Shaping a nanobody to a carrier domain

How does a binder cover a surface where oily side chains lie among charged groups and loop backbone? It must shield the hydrophobic parts from water while finding partners for the polar groups it buries. The target here is a carrier domain-containing protein from Streptosporangiales, and the binder is a nanobody. Every structure and outcome below is computed, and none is measured.

Target sequence: MNESEVADVLRKYLTERILDASDVEIELNTPLLEWGILNSLTTTRLVGFIREQFGIEIPVEEMVGENFKDLLSISRLVTGLGGE

Starting nanobody: QVQLVESGGALVQPGGSLRLSCAASGFAVSNGLTRWYRQAPGKEREWVAAIFFNPDGTTYEDSVKGRFTISRDDARNTVYLQMNSLKPEDTAVYYCAARFYEDDDDPIDGGGYTHWGQGTQVTVSS

Predicted starting complex, target first:
């Protein structure tokens, strides 16, 4: 899957499962950490979803704010870890 | 015993302003996502605005951007919708809805359910 496809899957997971608000709009650059959409609990759940959905285990050293600040950053991380 | 109670709906003239309140009990508004929805007669309920865990995080449906502002007072456990430049098409019952996270929520299901208020009527008419 490319970055755009990964981002769409993650956006759907965040709005439907984390927020229970599929009609609320979040964008590729919505600041997920700053706005509290991702915190310690919801980030753990997102990492579990990525493992289940894409078969990708995110290394501990990649669990940094720069990689999780928005959907664009997460999508790039996931795509990069899954190879091409 | 989660409860959401909307208030502040009224009859106003076009161009007028109203502030709606959504008073919450049974959970902290700072620990969740709160949204405003509206439903006009004969129409589907539509999302209007949302305020995230950080109160600086707000989003709006396009038709209300620049006219409506969602905000939160954590000390009063209340979410507000300030509605300015009201138009007849804003006439609707306005509902607040919230989803919150408890410290001991089951991580598999993502926390509690979305809770809804009973609504408050806003009528914009001359």
């Amino acid at each position: 899957m490319n970055e755009s496809e990964v981002a769409d899957v993650l956006r759907k997971y965040l709005t439907e499962r984390i927020l229970d608000a599929s009609d609320v709009e979040i964008e590729l650059n919505t600041p997920l950490l700053e706005w509290g959409i991702l915190n310690s609990l919801t980030t753990t759940r997102l990492v579990g979803f990525i493992r289940e959905q894409f078969g990708i285990e995110i290394p501990v050293e990649e669990m940094v704010g720069e990689n999780f600040k928005d959907l664009l950053s997460i999508s790039r991380l996931v795509t990069g870890l899954g190879g091409e | 015993q989660v409860q959401l109670v909307e208030s502040g709906g009224a009859l106003v003239q076009p161009g007028g302003s109203l502030r709606l309140s959504c008073a919450a009990s049974g959970f902290a508004v700072s620990n969740g996502l709160t949204r405003w929805y509206r439903q006009a007669p004969g129409k589907e309920r539509e999302w209007v605005a949302a305020i995230f865990f950080n109160p600086d995080g707000t989003t709006y449906e396009d038709s209300v951007k620049g006219r409506f502002t969602i905000s939160r007072d954590d000390a009063r456990n209340t979410v507000y919708l300030q509605m300015n430049s009201l138009k007849p098409e804003d006439t609707a019952v306005y509902y607040c809805a919230a989803r919150f996270y408890e410290d001991d929520d089951d991580p598999i299901d993502g926390g509690g359910y979305t809770h809804w208020g009973q609504g408050t009527q806003v009528t914009v008419s001359s």

Residues are numbered sequentially along each chain, not by an antibody scheme. All mutations are in the binder, and each trial is compared with the working design, the best so far.

1. The p.Leu33Phe form of the binder is predicted to grip the target more tightly. In CDR1, leucine rests against target Leu19, whereas phenylalanine also reaches Ala21 and Val24. The broader ring probably covers this hydrophobic patch more fully. Binder Arg99 also gains contact with target Leu19, and the mutation is kept.

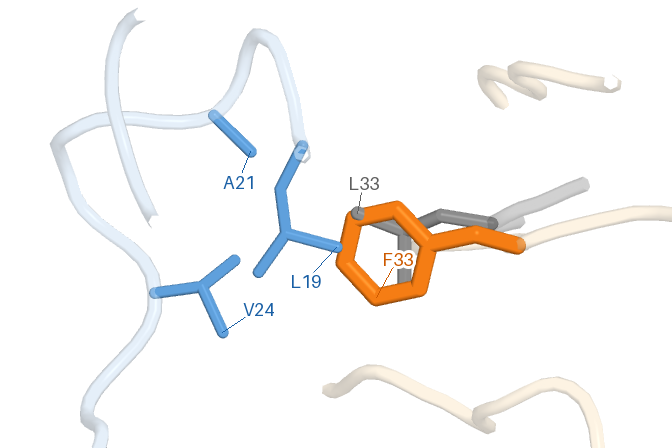
The p.Leu33Phe site, with the old side chain gray, the new one orange, and target Leu19, Ala21 and Val24 blue. Each close-up shows one of several predicted models, with close polar atoms joined by dashes; the text counts only contacts that most of the models share.

2. The p.Gly32Ser + p.Ile108Pro variant shows improved predicted binding. Position 32 in CDR1 has no stable contact in either form, and position 108 in CDR3 still only grazes target Arg17. The contacts do not explain the gain, though both substitutions could restrict loop motion. Both are carried forward.

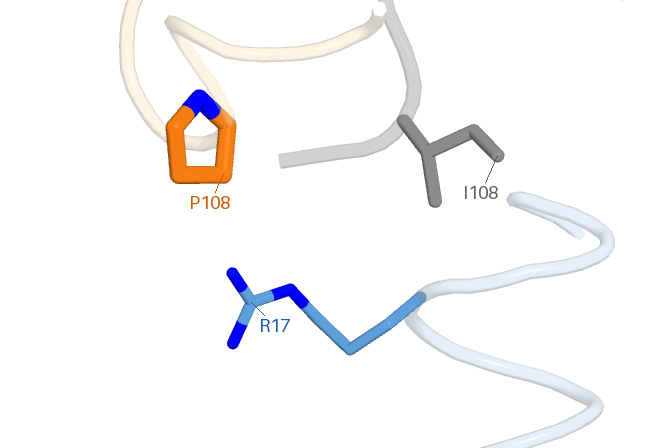
The p.Ile108Pro site near target Arg17, with the old binder superimposed on the new pose.

3. With p.Glu102Asp + p.Asp103Glu, computed binding holds steady. Both CDR3 residues keep their negative charge, and position 103 gives up only a glancing contact with target Leu41. The working design is unchanged.

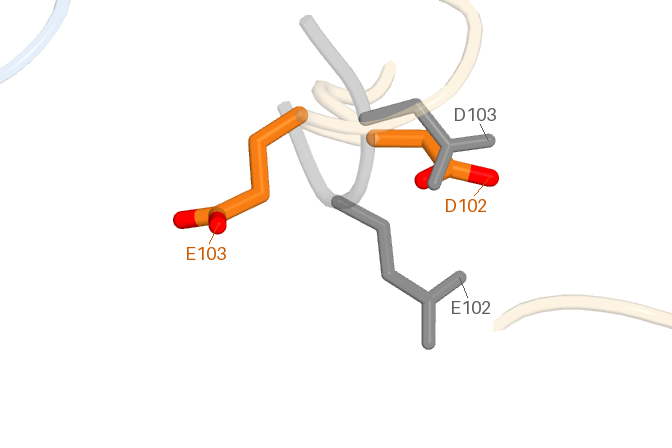
The p.Glu102Asp + p.Asp103Glu sites, with no target residue close enough to draw.

4. Applying p.Ala28Pro + p.Pro107Ser yields a binder predicted to match the working design. Neither position, in CDR1 and CDR3 respectively, engages the target before or after. Binder Asp106 loses its salt bridge to target Arg45, suggesting that this pair is dispensable. Neither mutation is kept.

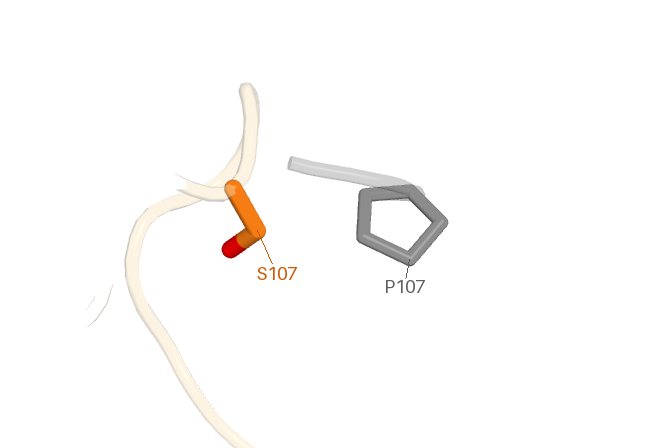
The p.Pro107Ser site, with the old binder superimposed on the new pose and no target residue nearby.

5. As for p.Glu102Asp alone, the binder is expected to bind about as well as before. Shortening this acidic side chain neither makes nor breaks a lasting contact, and the working design stands.

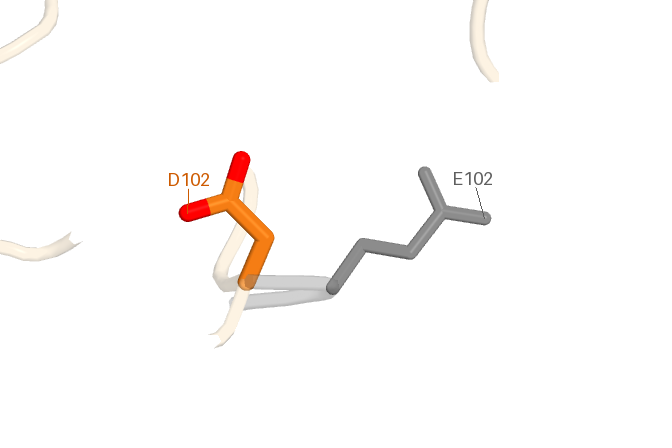
The p.Glu102Asp site, with no target residue within drawing range.

6. The p.Gly57Phe form is predicted to grip the target less tightly. The CDR2 glycine skims target Trp35, while phenylalanine lies against both Glu34 and Trp35. However, binder Trp47, Ala50 and Phe52 lose contact with target Glu25, Val24 and Leu19, respectively. The added bulk seems to disturb neighbouring packing, and the mutation is dropped.

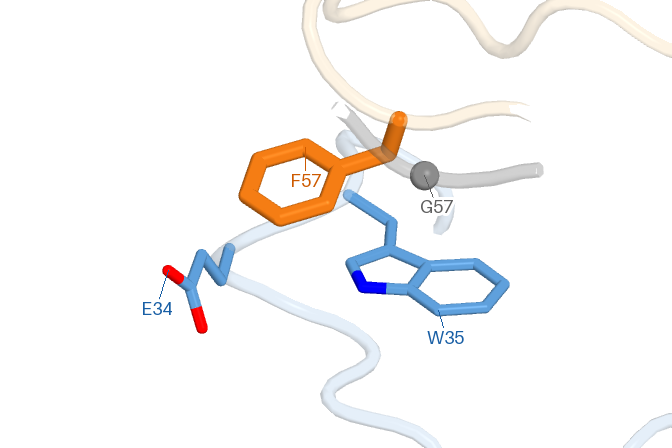
The p.Gly57Phe site beside target Glu34 and Trp35.

7. The p.Phe52Met + p.Asp103Gly variant shows greatly reduced predicted binding. In CDR2, methionine retains target Trp35 and Ile37 but loses Leu19, while position 103 loses its faint contact with target Leu41. A flexible chain may span these hydrophobic residues less well than a ring, although the new glycine could also unsettle CDR3. Both are discarded.

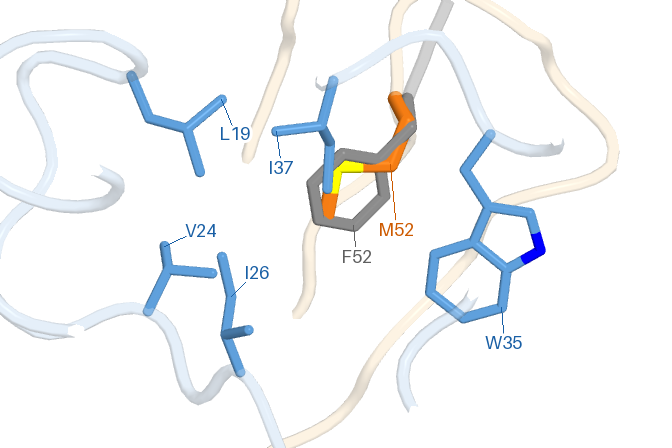
The p.Phe52Met site among target Leu19, Val24, Ile26, Trp35 and Ile37.

8. With p.Pro55Gly + p.Asp56Gly + p.Glu102Asp, modelled binding improves. In CDR2, Gly55 now brushes target Glu34 and Trp35, and position 56 loses its light touch on that tryptophan. Binder Phe52 gains target Ile26, although binder Asn54 and Arg99 lose hydrogen bonds to the target backbone. Position 102 remains out of contact and its mutation alone is neutral, so the glycines are the likelier cause, perhaps by letting the loop resettle. All three enter the working design.

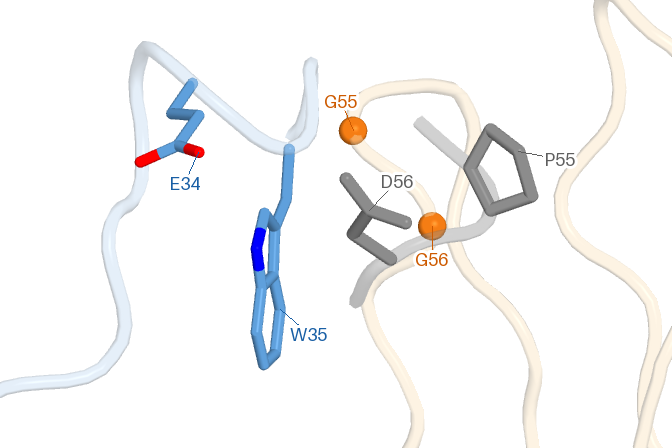
The p.Pro55Gly + p.Asp56Gly sites near target Glu34 and Trp35, with the old binder superimposed on the new pose.

9. Applying p.Arg35Ser + p.Gly57Pro + p.Pro107Tyr yields a much looser binder in the model. Serine in CDR1 loses arginine's hydrogen bond to the backbone of target Asp20, plausibly because it is too short. Pro57 presses on target Trp35, and position 107 no longer grazes target Arg45. The binder shifts, and its framework Tyr37 parts from target Asp23. No single cause is isolated, and none is kept.

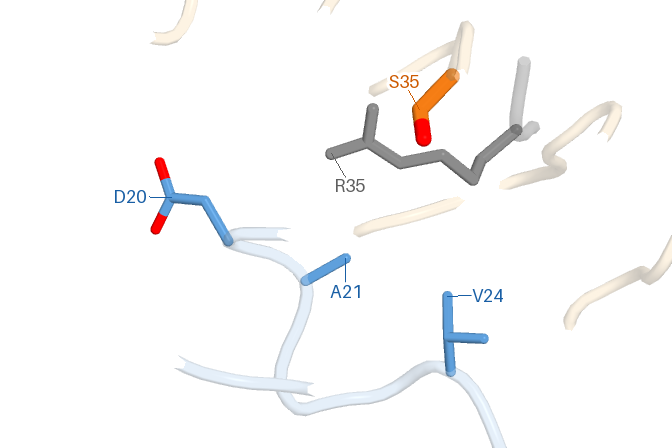
The p.Arg35Ser site with target Asp20, Ala21 and Val24.

10. As for p.Asn54Trp + p.Gly57Tyr + p.Gly110Asp, the binder is predicted to bind far worse. Asn54 in CDR2 lies against target Trp35 and shares a backbone hydrogen bond with it; tryptophan trades both for contact with target Gly36. Tyr57 meets target Trp35, and position 110 in CDR3 grazes target Arg17 instead of Arg45. Two large rings may crowd CDR2. The set is dropped.

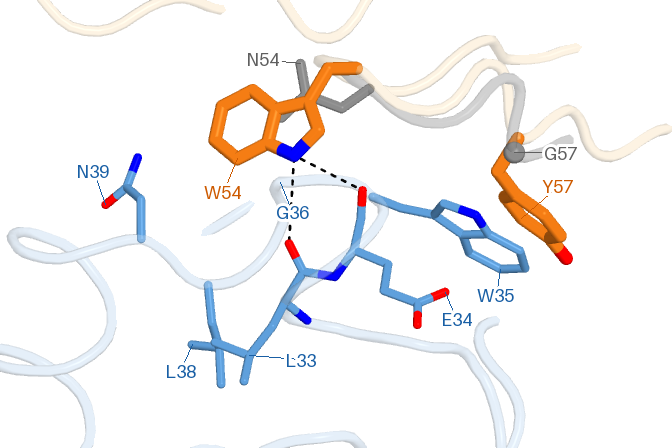
The p.Asn54Trp + p.Gly57Tyr sites around target Glu34, Trp35 and Gly36.

11. The p.Asn54Phe + p.Gly55Ala + p.Pro108Trp form is expected to grip far less tightly. Trp108 gains target Ile18, Leu19 and Thr42, and its backbone bonds to Arg45. Yet binder positions 53 and 54 lose their backbone bonds to target Trp35, position 55 loses its light contacts, and binder Arg35 releases target Asp20. The new packing apparently cannot repay these losses, and the working design stays.

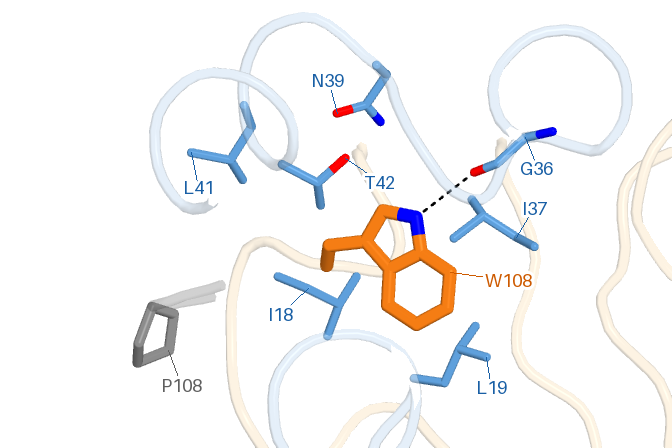
The p.Pro108Trp site near target Ile18, Leu19 and Thr42, with the old binder superimposed on the new pose.

12. The p.Phe33Tyr + p.Asp109Trp + p.Thr114Lys variant shows sharply reduced predicted binding. In the working design, Phe33 covers the hydrophobic patch, while in CDR3 Asp109 forms a salt bridge with target Arg17 and Thr114 hydrogen-bonds to target Asp20. The variant cannot be placed reliably on the target, so its contacts offer no explanation. It is set aside.

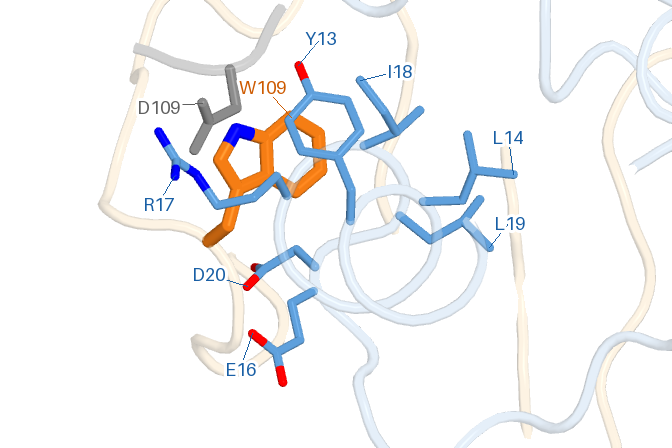
The p.Asp109Trp site near target Arg17, Ile18 and Asp20, with the variant superimposed on the earlier design's pose.

13. With p.Asn54Glu + p.Thr59Asn + p.Gly110Ile, computed binding weakens. Glu54 keeps the backbone bond to target Trp35, Asn59 in CDR2 bonds to the backbone of target Glu25, and Ile110 meets target Ile18 and Thr42. These contacts do not account for the decline, though a new negative charge may be unwelcome near target Glu34. None of the mutations is retained.

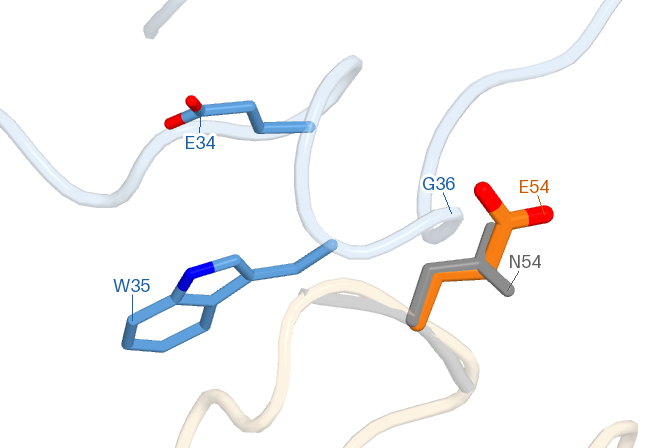
The p.Asn54Glu site beside target Glu34, Trp35 and Gly36.

14. Applying p.Asn54Gly + p.Arg99Thr + p.Tyr101Phe yields a binder predicted to be far looser. Gly54 loses its hold on target Trp35. In CDR3, Thr99 bonds to the backbone of target Leu19 but lacks arginine's packing and its salt bridge to target Asp20. Phe101 keeps target Thr42 and adds Ile18. The losses at either 54 or 99 could be responsible, and the set is discarded.

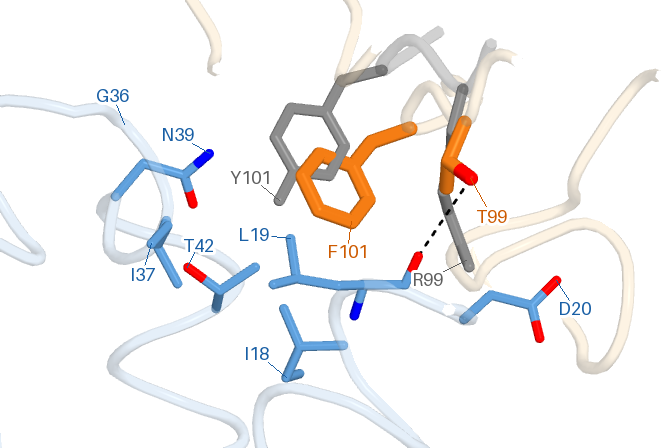
The p.Arg99Thr + p.Tyr101Phe sites with target Ile18, Leu19, Asp20 and Thr42.

15. As for p.Phe33Tyr + p.Thr58Val, the modelled binder ends up binding far worse. Tyr33 keeps target Leu19 but loses Ala21 and Val24, and binder Trp47 and Phe52 also shed contacts. Position 58 in CDR2 skims target Trp35 in both forms. A hydroxyl poorly suited to the hydrophobic patch is the likelier cause, though it is not tested alone. Neither is kept.

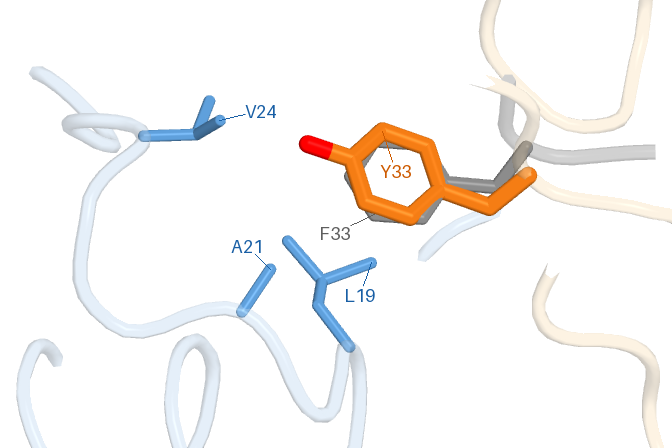
The p.Phe33Tyr site with target Leu19, Ala21 and Val24.

16. The p.Tyr101His + p.Gly111Ala form is predicted to grip about as tightly. In CDR3, histidine exchanges packing against target Thr42 for a hydrogen bond to the backbone of Gly36, and position 111 no longer brushes target Arg45. Binder Asp109 loses its salt bridge, while Phe53 and Arg99 gain contacts. Gains and losses may cancel, and the working design stands.

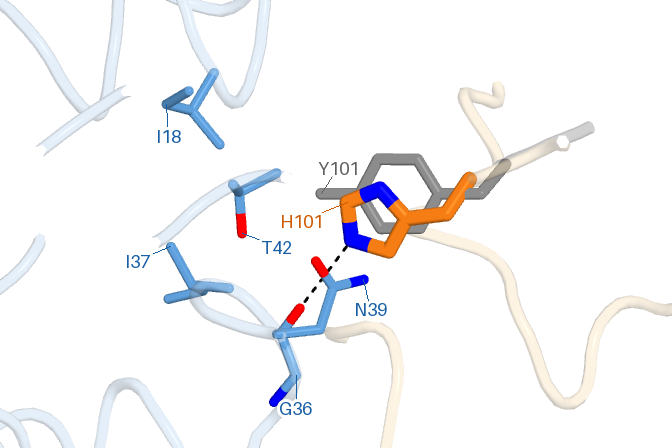
The p.Tyr101His site near target Ile18, Gly36 and Thr42.

The best design overall comes from trial 8 and is predicted to bind far better than the start. It carries p.Gly32Ser + p.Leu33Phe + p.Pro55Gly + p.Asp56Gly + p.Glu102Asp + p.Ile108Pro.

Final nanobody: QVQLVESGGALVQPGGSLRLSCAASGFAVSNSFTRWYRQAPGKEREWVAAIFFNGGGTTYEDSVKGRFTISRDDARNTVYLQMNSLKPEDTAVYYCAARFYDDDDDPPDGGGYTHWGQGTQVTVSS

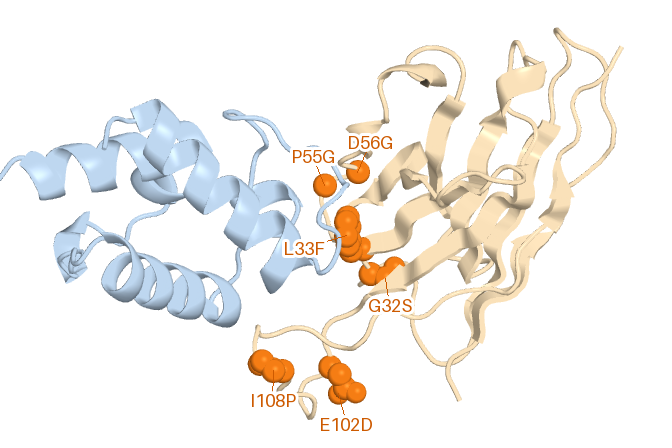
The final complex, with the target pale blue, the binder pale orange, and side chains that differ from the start as orange spheres.

For this target, the predictions favor a hydrophobic centre built on two binder phenylalanines: Phe33 over target Leu19, Ala21 and Val24, and Phe52 over target Leu19, Ile26, Trp35 and Ile37. Binder Trp47 and Ala50 extend this surface. They also favor a CDR2 that pairs the backbone of Phe53 and Asn54 with target Trp35, followed by glycines at 55 to 57.

On the polar side, the favored design meets target Asp20 with the long, basic Arg35 and Arg99 and with Thr114, and target Asp23 with Tyr37. The salt bridges from binder Asp106 and Asp109 appear less important. The predictions argue against bulk at binder position 57 and, on evidence from combined mutations only, against tyrosine at 33, methionine at 52, replacing Asn54, or shortening either arginine.